Scientist: The target is an AP2 domain-containing protein from Paenibacillus: MIRNKYEVLGDTTIIHVEKRNGEKFEVLIDTEDLELLDQLNMLVSVQWHRGTEDYYARMTKYISKAEGGPSYQILMLHRLIMDAQDNEEVDHKDHNTLDNRKRNLRKTLKIENCKNRSGKNSNNKTGYRNVCWIEKDKRYIVQLQVNGKNTRLGSFKDVHEAGRFADEMRKKYYGEFSGKN

The starting minibinder is: VNFYDYYSYYTELAAEYLSYYVDNGEITEDEAILIFDDVYEEYGDDYEADEGQFNEFFDYLIQ

The predicted pose of the binder on its target:
Amino acid sequence: MIRNKYEVLGDTTIIHVEKRNGEKFEVLIDTEDLELLDQLNMLVSVQWHRGTEDYYARMTKYISKAEGGPSYQILMLHRLIMDAQDNEEVDHKDHNTLDNRKRNLRKTLKIENCKNRSGKNSNNKTGYRNVCWIEKDKRYIVQLQVNGKNTRLGSFKDVHEAGRFADEMRKKYYGEFSGKN
Amino acid sequence: VNFYDYYSYYTELAAEYLSYYVDNGEITEDEAILIFDDVYEEYGDDYEADEGQFNEFFDYLIQ
């Protein structure tokens, strides 16, 4: 069952979200999608995304130690509703990023992807291990496997700052024998 | 359905800290989720602070 307060208004359902600072938001979905959310037993929250400068609705699930955690699993609401695969993006047609009714959503192929390629081959434009360029965000990201999970550790506008950070993170998580880029 | 599980070192550290508060009954799972979301918003995409700054931020949130 969804844990937010909500209001069913015919074919539209309004999900009420309050941030810890008291700021309140209304997230719209098609009422038919409420059952999908109820099956996931997740809390809907609203998060500011610096790259697009918009609020997005997301769902977060706590994974306890008994279930293989502790960790948090995150779903973007619009991606869940549209059943987006890893190679797909979902956009909001009218720029109201809290209106997640299917008529306001469009699914397209994701043209931007960080490829994990070894070394300094022709496809690794950054020149640094664990650093890749995200064209959509115009930033370099640093990722490592942490506890078996691909973990994004930071993002940077400058590739050399990202490279230094990646070196530091490899030392921190993998020790002094991490190798250098 | 594919979960999105990219997050920073500090959001991983927050998840570990929050598990103790939830397991001890000091906060609910929903409260922990809201705190985690605040950490993710501040630290999820950027490496701009040292661990001392993060610990101060987290301590403020958990109050």

How does it sit?

Colleague: The binder's second helix lays acidic side chains against target Arg3, Lys19, Arg20, Arg50 and Arg58. Its first helix meets target Tyr72, and its opening loop pairs backbones with target Ile74. These structures, and every gain, loss or tie in binding, are computed rather than measured.

Scientist: Take serine in place of Asp5, threonine in place of Tyr7 and tyrosine in place of Ala32. Asp5 has no steady contact; the others graze target Tyr72. Is predicted binding tighter?

Colleague: No, about as tight, so the parent stays. The pose is too uncertain to interpret.

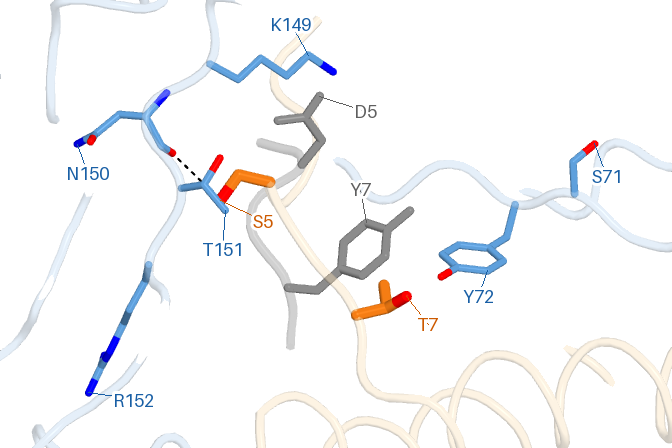
Thr7 and Ser5 substitutions with target Tyr72 and Arg152; old side chains are gray, new ones orange, target residues blue. The close-ups each come from a single predicted structure, whose polar contacts are dashed; the text follows the consensus of the predictions, so the two can differ.

Scientist: Loop residues Asp45 and Asp46 brush target Arg152 and Arg50, respectively. Is alanine in place of Asp45, with asparagine in place of Asp46, a predicted improvement?

Colleague: No, roughly equal. Neither replacement makes steady contact, and these charges seem dispensable.

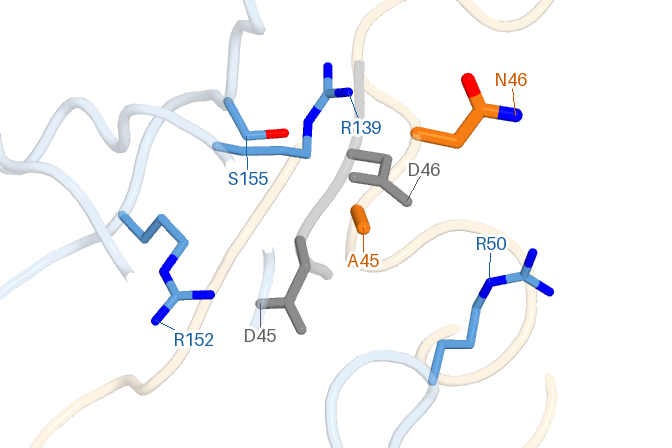
Ala45 and Asn46 substitutions with target Arg50 and Arg152.

Scientist: Would methionine in place of Asp45 and lysine in place of Glu42, which salt-bridges target Arg50, hurt binding?

Colleague: No, likely no real effect. The modelled pose shifts and Lys42 only skims that arginine, suggesting the bridge matters little.

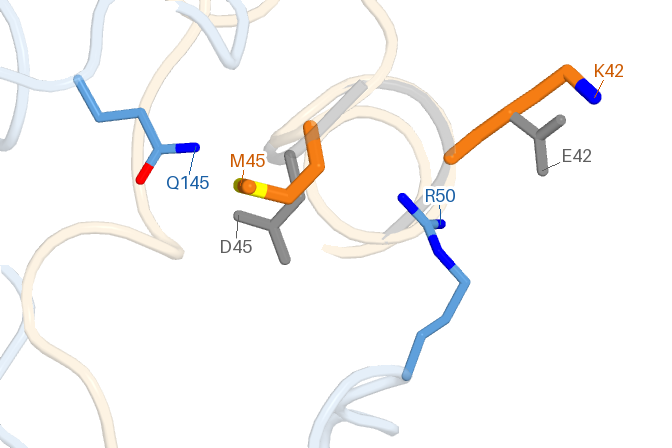
Met45 and Lys42 substitutions with target Arg50, the old binder overlaid on the new pose.

Scientist: In the second helix, Phe36 rests on target Tyr72, and Tyr40 on target Gln47, Arg58 and Ile74. Does tyrosine in place of Phe36, with phenylalanine in place of Tyr40, do anything?

Colleague: Yes, it strengthens predicted binding, and this mutant becomes the parent. Tyr36 adds target Thr60; Phe40 keeps target Arg58 and Ile74. Relocating the hydroxyl may fit the rings better, though neither substitution is isolated.

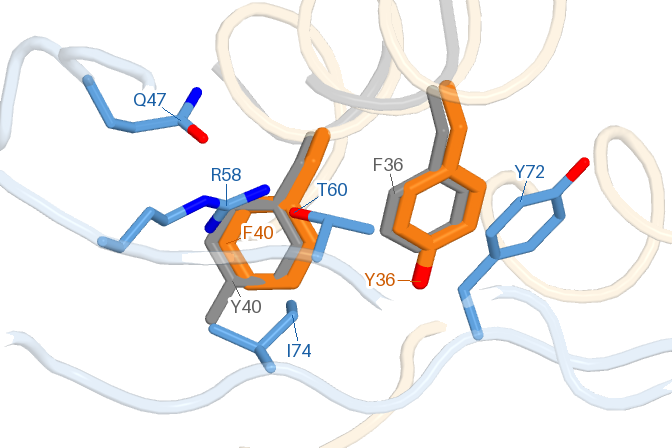
Phe40 and Tyr36 substitutions with target Arg58, Thr60 and Tyr72.

Scientist: Binder Tyr7 now hydrogen-bonds to target Lys149 and Arg152. With aspartate in place of Tyr7 and leucine in place of Ile62, which lacks steady contact, does binding go down?

Colleague: No, it is predicted to rise, and both carry forward. Asp7 merely grazes target Ser71 and Tyr72, and Leu62 stays clear. The pose shifts, letting binder Asn2 and Tyr4 hydrogen-bond to target Asp86, so the loop may seat better.

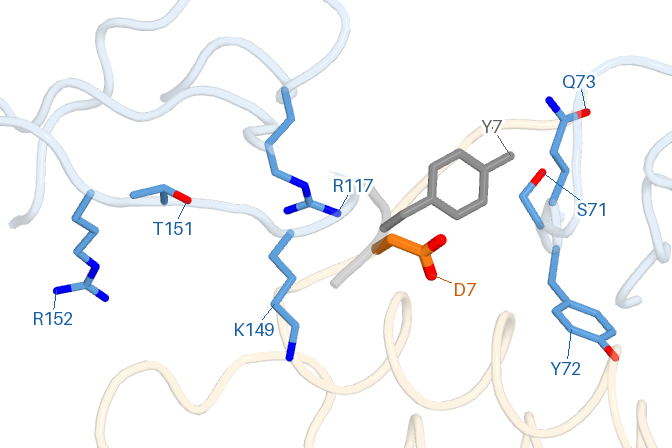
The Asp7 substitution with target Ser71, Tyr72 and Lys149.

Scientist: At those two positions, does tyrosine in place of Asn2, with glutamine in place of Tyr4, give tighter binding?

Colleague: No, looser in the prediction. Gln4 keeps hydrogen bonds to target Ile74 and Arg79, but both bonds to target Asp86 and the old ring's packing disappear, which may explain it.

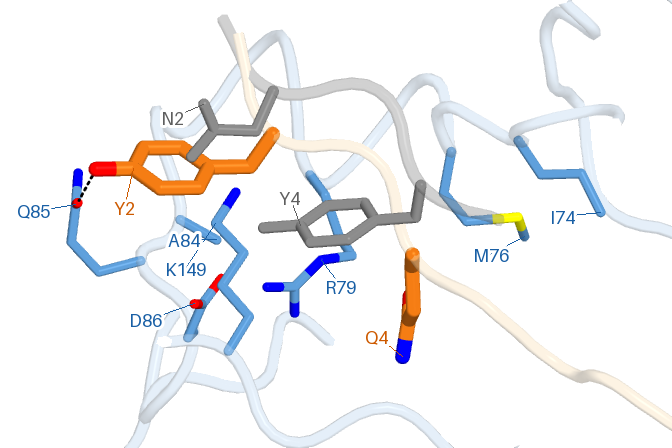
Gln4 and Tyr2 substitutions with target Arg79 and Asp86.

Scientist: In the first helix, Glu12 brushes target Arg117, and Glu16 target Pro70. Is asparagine in place of Glu12, with aspartate in place of Glu16, an improvement?

Colleague: No, a large predicted step backward. Neither gains contacts, and binder Tyr4 loses hydrogen bonds as the pose moves. Both replacements favor helices less than glutamate, a possible cause.

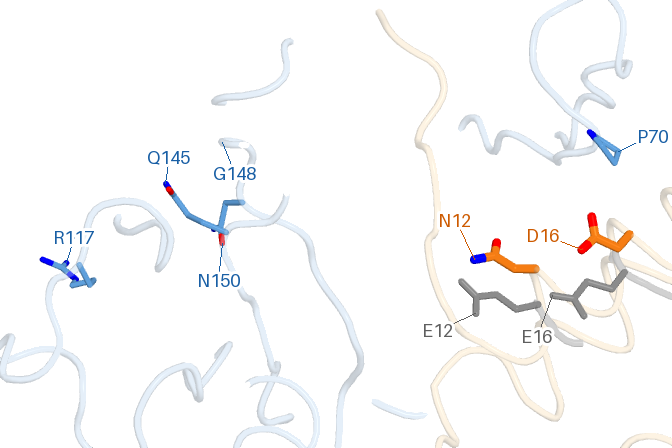
Asp16 and Asn12 substitutions with target Pro70 and Arg117.

Scientist: Binder Glu41 salt-bridges target Lys19, and lies against target Trp48, hydrogen-bonding its backbone. Would aspartate in place of Glu41 hurt, alongside phenylalanine in place of the noncontacting Tyr9?

Colleague: Yes, it's predicted to hurt badly. Phe9 stays clear. Asp41 keeps the bridge but loses the tryptophan, probably because it is one carbon shorter.

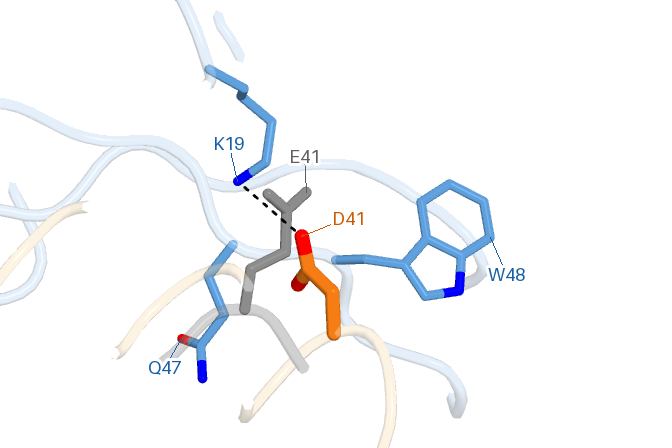
The Asp41 substitution with target Lys19 and Trp48.

Scientist: Does aspartate in place of Glu41 do anything alongside threonine in place of Asp5, which skims target Tyr72 and Gln73?

Colleague: Yes, it greatly weakens computed binding. Thr5 skims the same residues, while Asp41 again loses target Trp48.

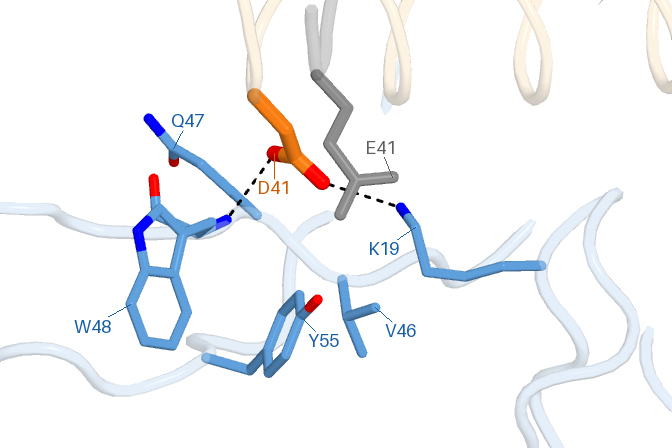
The Asp41 substitution with target Lys19, Trp48 and Tyr55.

Scientist: If I pair aspartate in place of Glu41 with lysine in place of Asp23, which salt-bridges target Lys65, does binding go down?

Colleague: Yes, predicted binding drops steeply, with no reliable pose. The lysines might repel, but Asp41 is the common suspect, although it never appears alone.

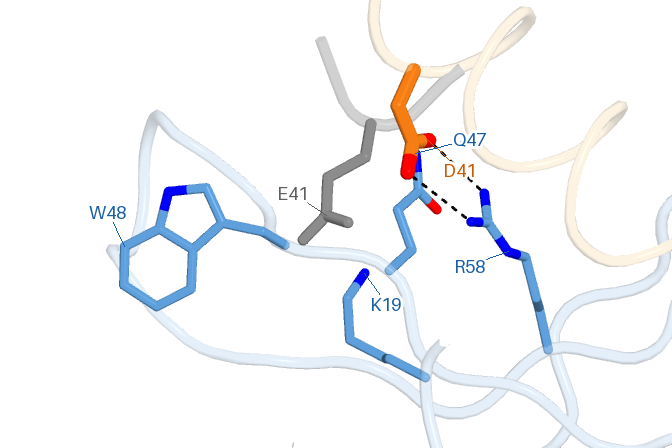
The Asp41 substitution with target Lys19, Trp48 and Arg58.

Scientist: Binder Ile35 grazes target Arg20, and binder Tyr47 has no steady partner. Does methionine in place of Ile35, with phenylalanine in place of Tyr47, bind more tightly?

Colleague: No, far less tightly by prediction. The pose is uncertain, and those sparse contacts don't explain the loss.

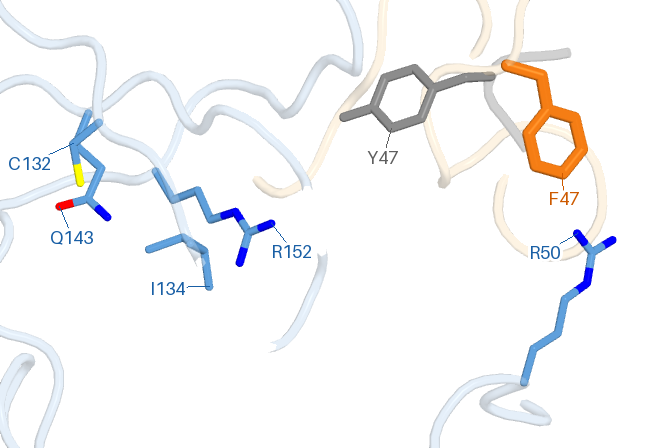
The Phe47 substitution with target Arg50 and Arg152.

Scientist: Consider phenylalanine in place of Tyr4, glutamine in place of Ile35 and histidine in place of Tyr43. Tyr4 hydrogen-bonds to target Arg79 and Asp86; Tyr43 brushes target Arg50. An improvement?

Colleague: No, a big predicted setback, without a trustworthy pose. Losing Tyr4's hydroxyl could matter, but so could the other substitutions.

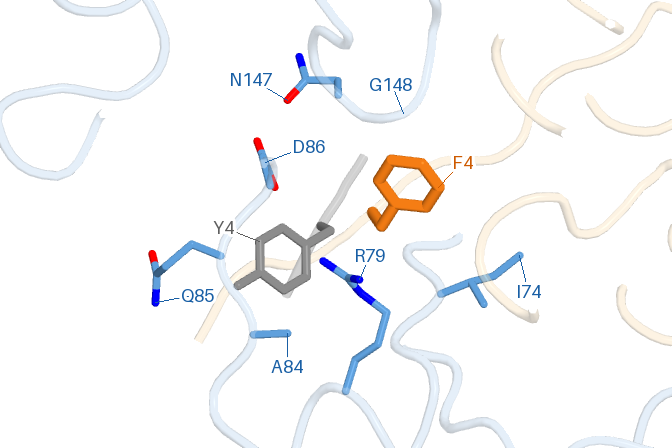
The Phe4 substitution with target Arg79 and Asp86.

Scientist: Binder Phe3 nestles among target Met42, Lys61, Gln73, Ile74 and Leu75. Would leucine in place of Phe3, with serine in place of Ile35, hurt?

Colleague: Yes, it's expected to hurt severely, and no dependable pose emerges. Leucine may underfill the ring's site, or serine may weaken the helix.

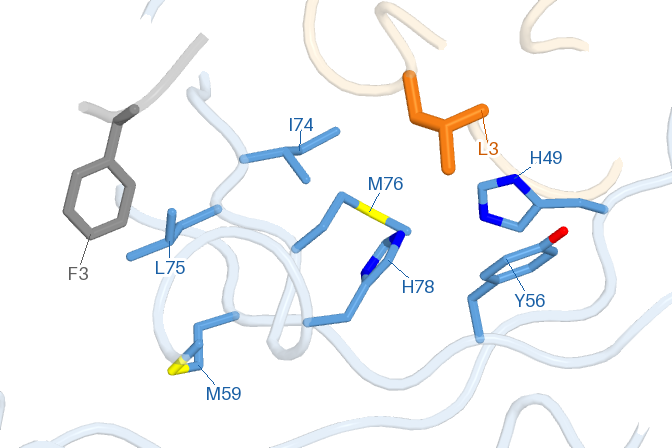
The Leu3 substitution with target Ile74 and Leu75, the mutant overlaid on the earlier pose.

Scientist: Binder Ser19 rests on target Pro70, and Ala32 grazes target Tyr72. Do histidine in place of Ser19, serine in place of Ala32 and aspartate in place of Tyr47 do anything?

Colleague: Yes, they strengthen predicted binding, giving a new parent. His19 packs against target Tyr62, Pro70, Ser71 and Tyr72, and hydrogen-bonds to target Ile63's backbone. Ser32 hydrogen-bonds to target Tyr72; Asp47 stays clear. The ring and hydroxyl plausibly complete this patch, though their contributions can't be separated.

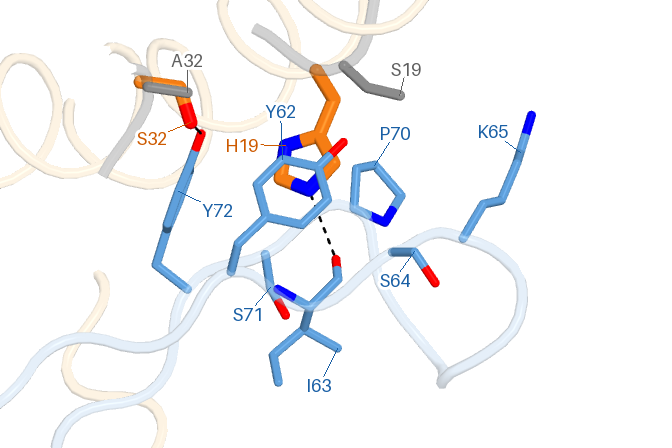
His19 and Ser32 substitutions with target Tyr62, Ile63 and Tyr72.

Scientist: Binder Asp45 now skims target Gly51, and Asp46 target Arg50 and Arg117. With histidine in place of Asp45 and glutamate in place of Asp46, does binding go down?

Colleague: Yes, it is predicted to drop, even though His45 meets target His49 and Glu46 salt-bridges target Arg50. Packing lost at binder Tyr4 and Tyr6 may outweigh those gains.

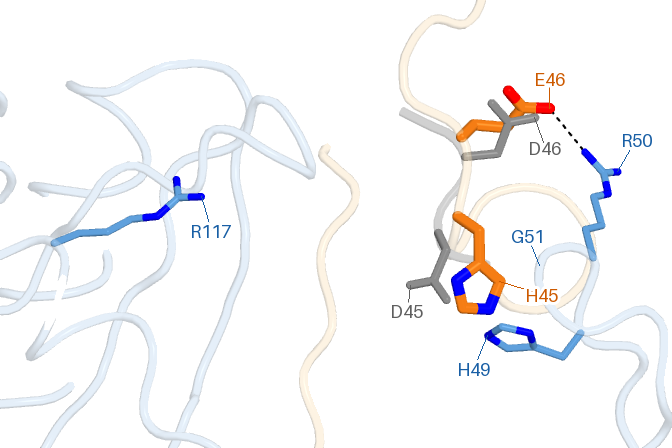
His45 and Glu46 substitutions with target His49 and Arg50.

Scientist: Binder Asp5 now pairs backbones with target Gly148. Does glutamate in place of Asp5, with alanine in place of the well-packed Phe3, bind more tightly?

Colleague: No, modelled binding is far weaker. Glu5 reaches target Met76 and Arg79 in a shifted pose, but Ala3 holds nothing steadily, suggesting the ring anchors the loop.

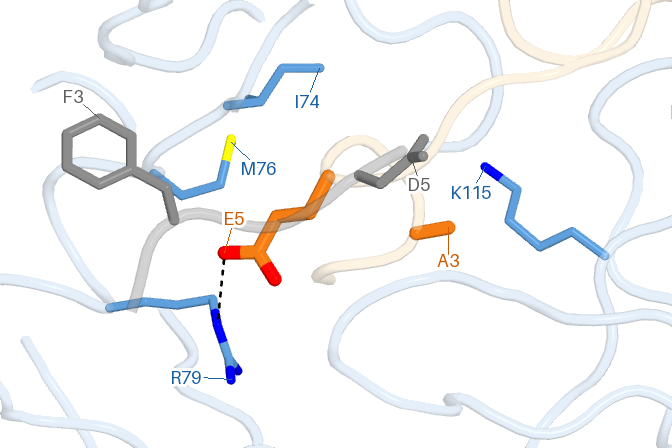
Ala3 and Glu5 substitutions with target Met76 and Arg79, the old binder overlaid on the new pose.

Scientist: Binder Val1 lies against target Leu75, Leu80, Asp83 and Ala84. Are arginine in place of Val1, tyrosine in place of Asp5 and glutamine in place of Tyr9 an improvement?

Colleague: No, a predicted step backward. Arg1 loses that packing, the other replacements only graze the target, and binder Asn2 and Phe3 lose contacts. A long, charged side chain probably suits those leucines poorly.

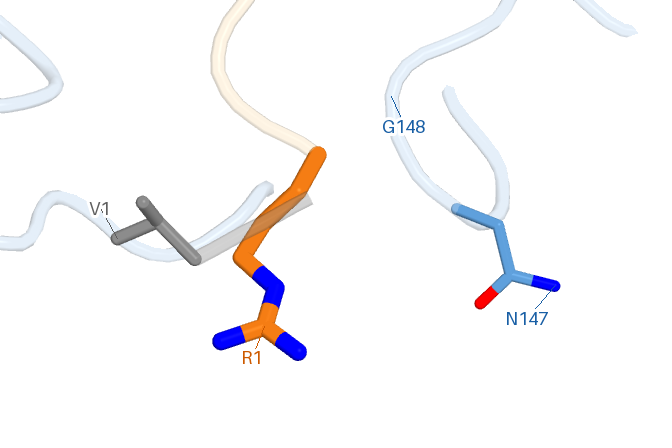
The Arg1 substitution with target Asn147 and Gly148, the old binder overlaid on the new pose.

Scientist: Which design comes out best?

Colleague: The one carrying Asp7, His19, Ser32, Tyr36, Phe40, Asp47 and Leu62, predicted to bind far better than the start, with a confidently modelled interface: VNFYDYDSYYTELAAEYLHYYVDNGEITEDESILIYDDVFEEYGDDDEADEGQFNEFFDYLLQ

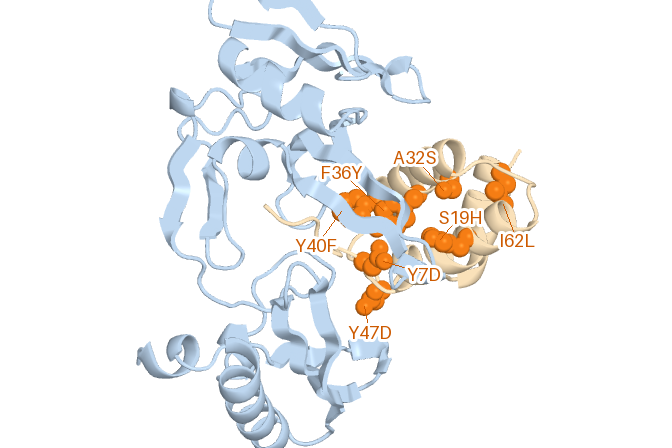
The final complex, target pale blue and binder pale orange, with substituted side chains as orange spheres.

Scientist: What does this target want from a binder?

Colleague: The predictions favor an opening loop with hydrophobic Val1 and aromatic Phe3 around target Leu75, and hydrogen-bonding Asn2 and Tyr4 at target Asp86. They favor rings at binder positions 19 and 36 and a small hydroxyl at 32 around target Tyr72, plus Phe40 against target Arg58 and Ile74. Binder acids at 30, 37, 38 and 41 meet the target's basic residues, with glutamate's reach apparently important at 41.

Though the evidence comes from combined substitutions, the predictions discourage shortening binder Glu41, shrinking Phe3, charging Val1, or replacing Tyr4. They also warrant caution at lightly contacting helix positions 12, 16 and 35, and against trading the opening loop's packing for extra salt bridges.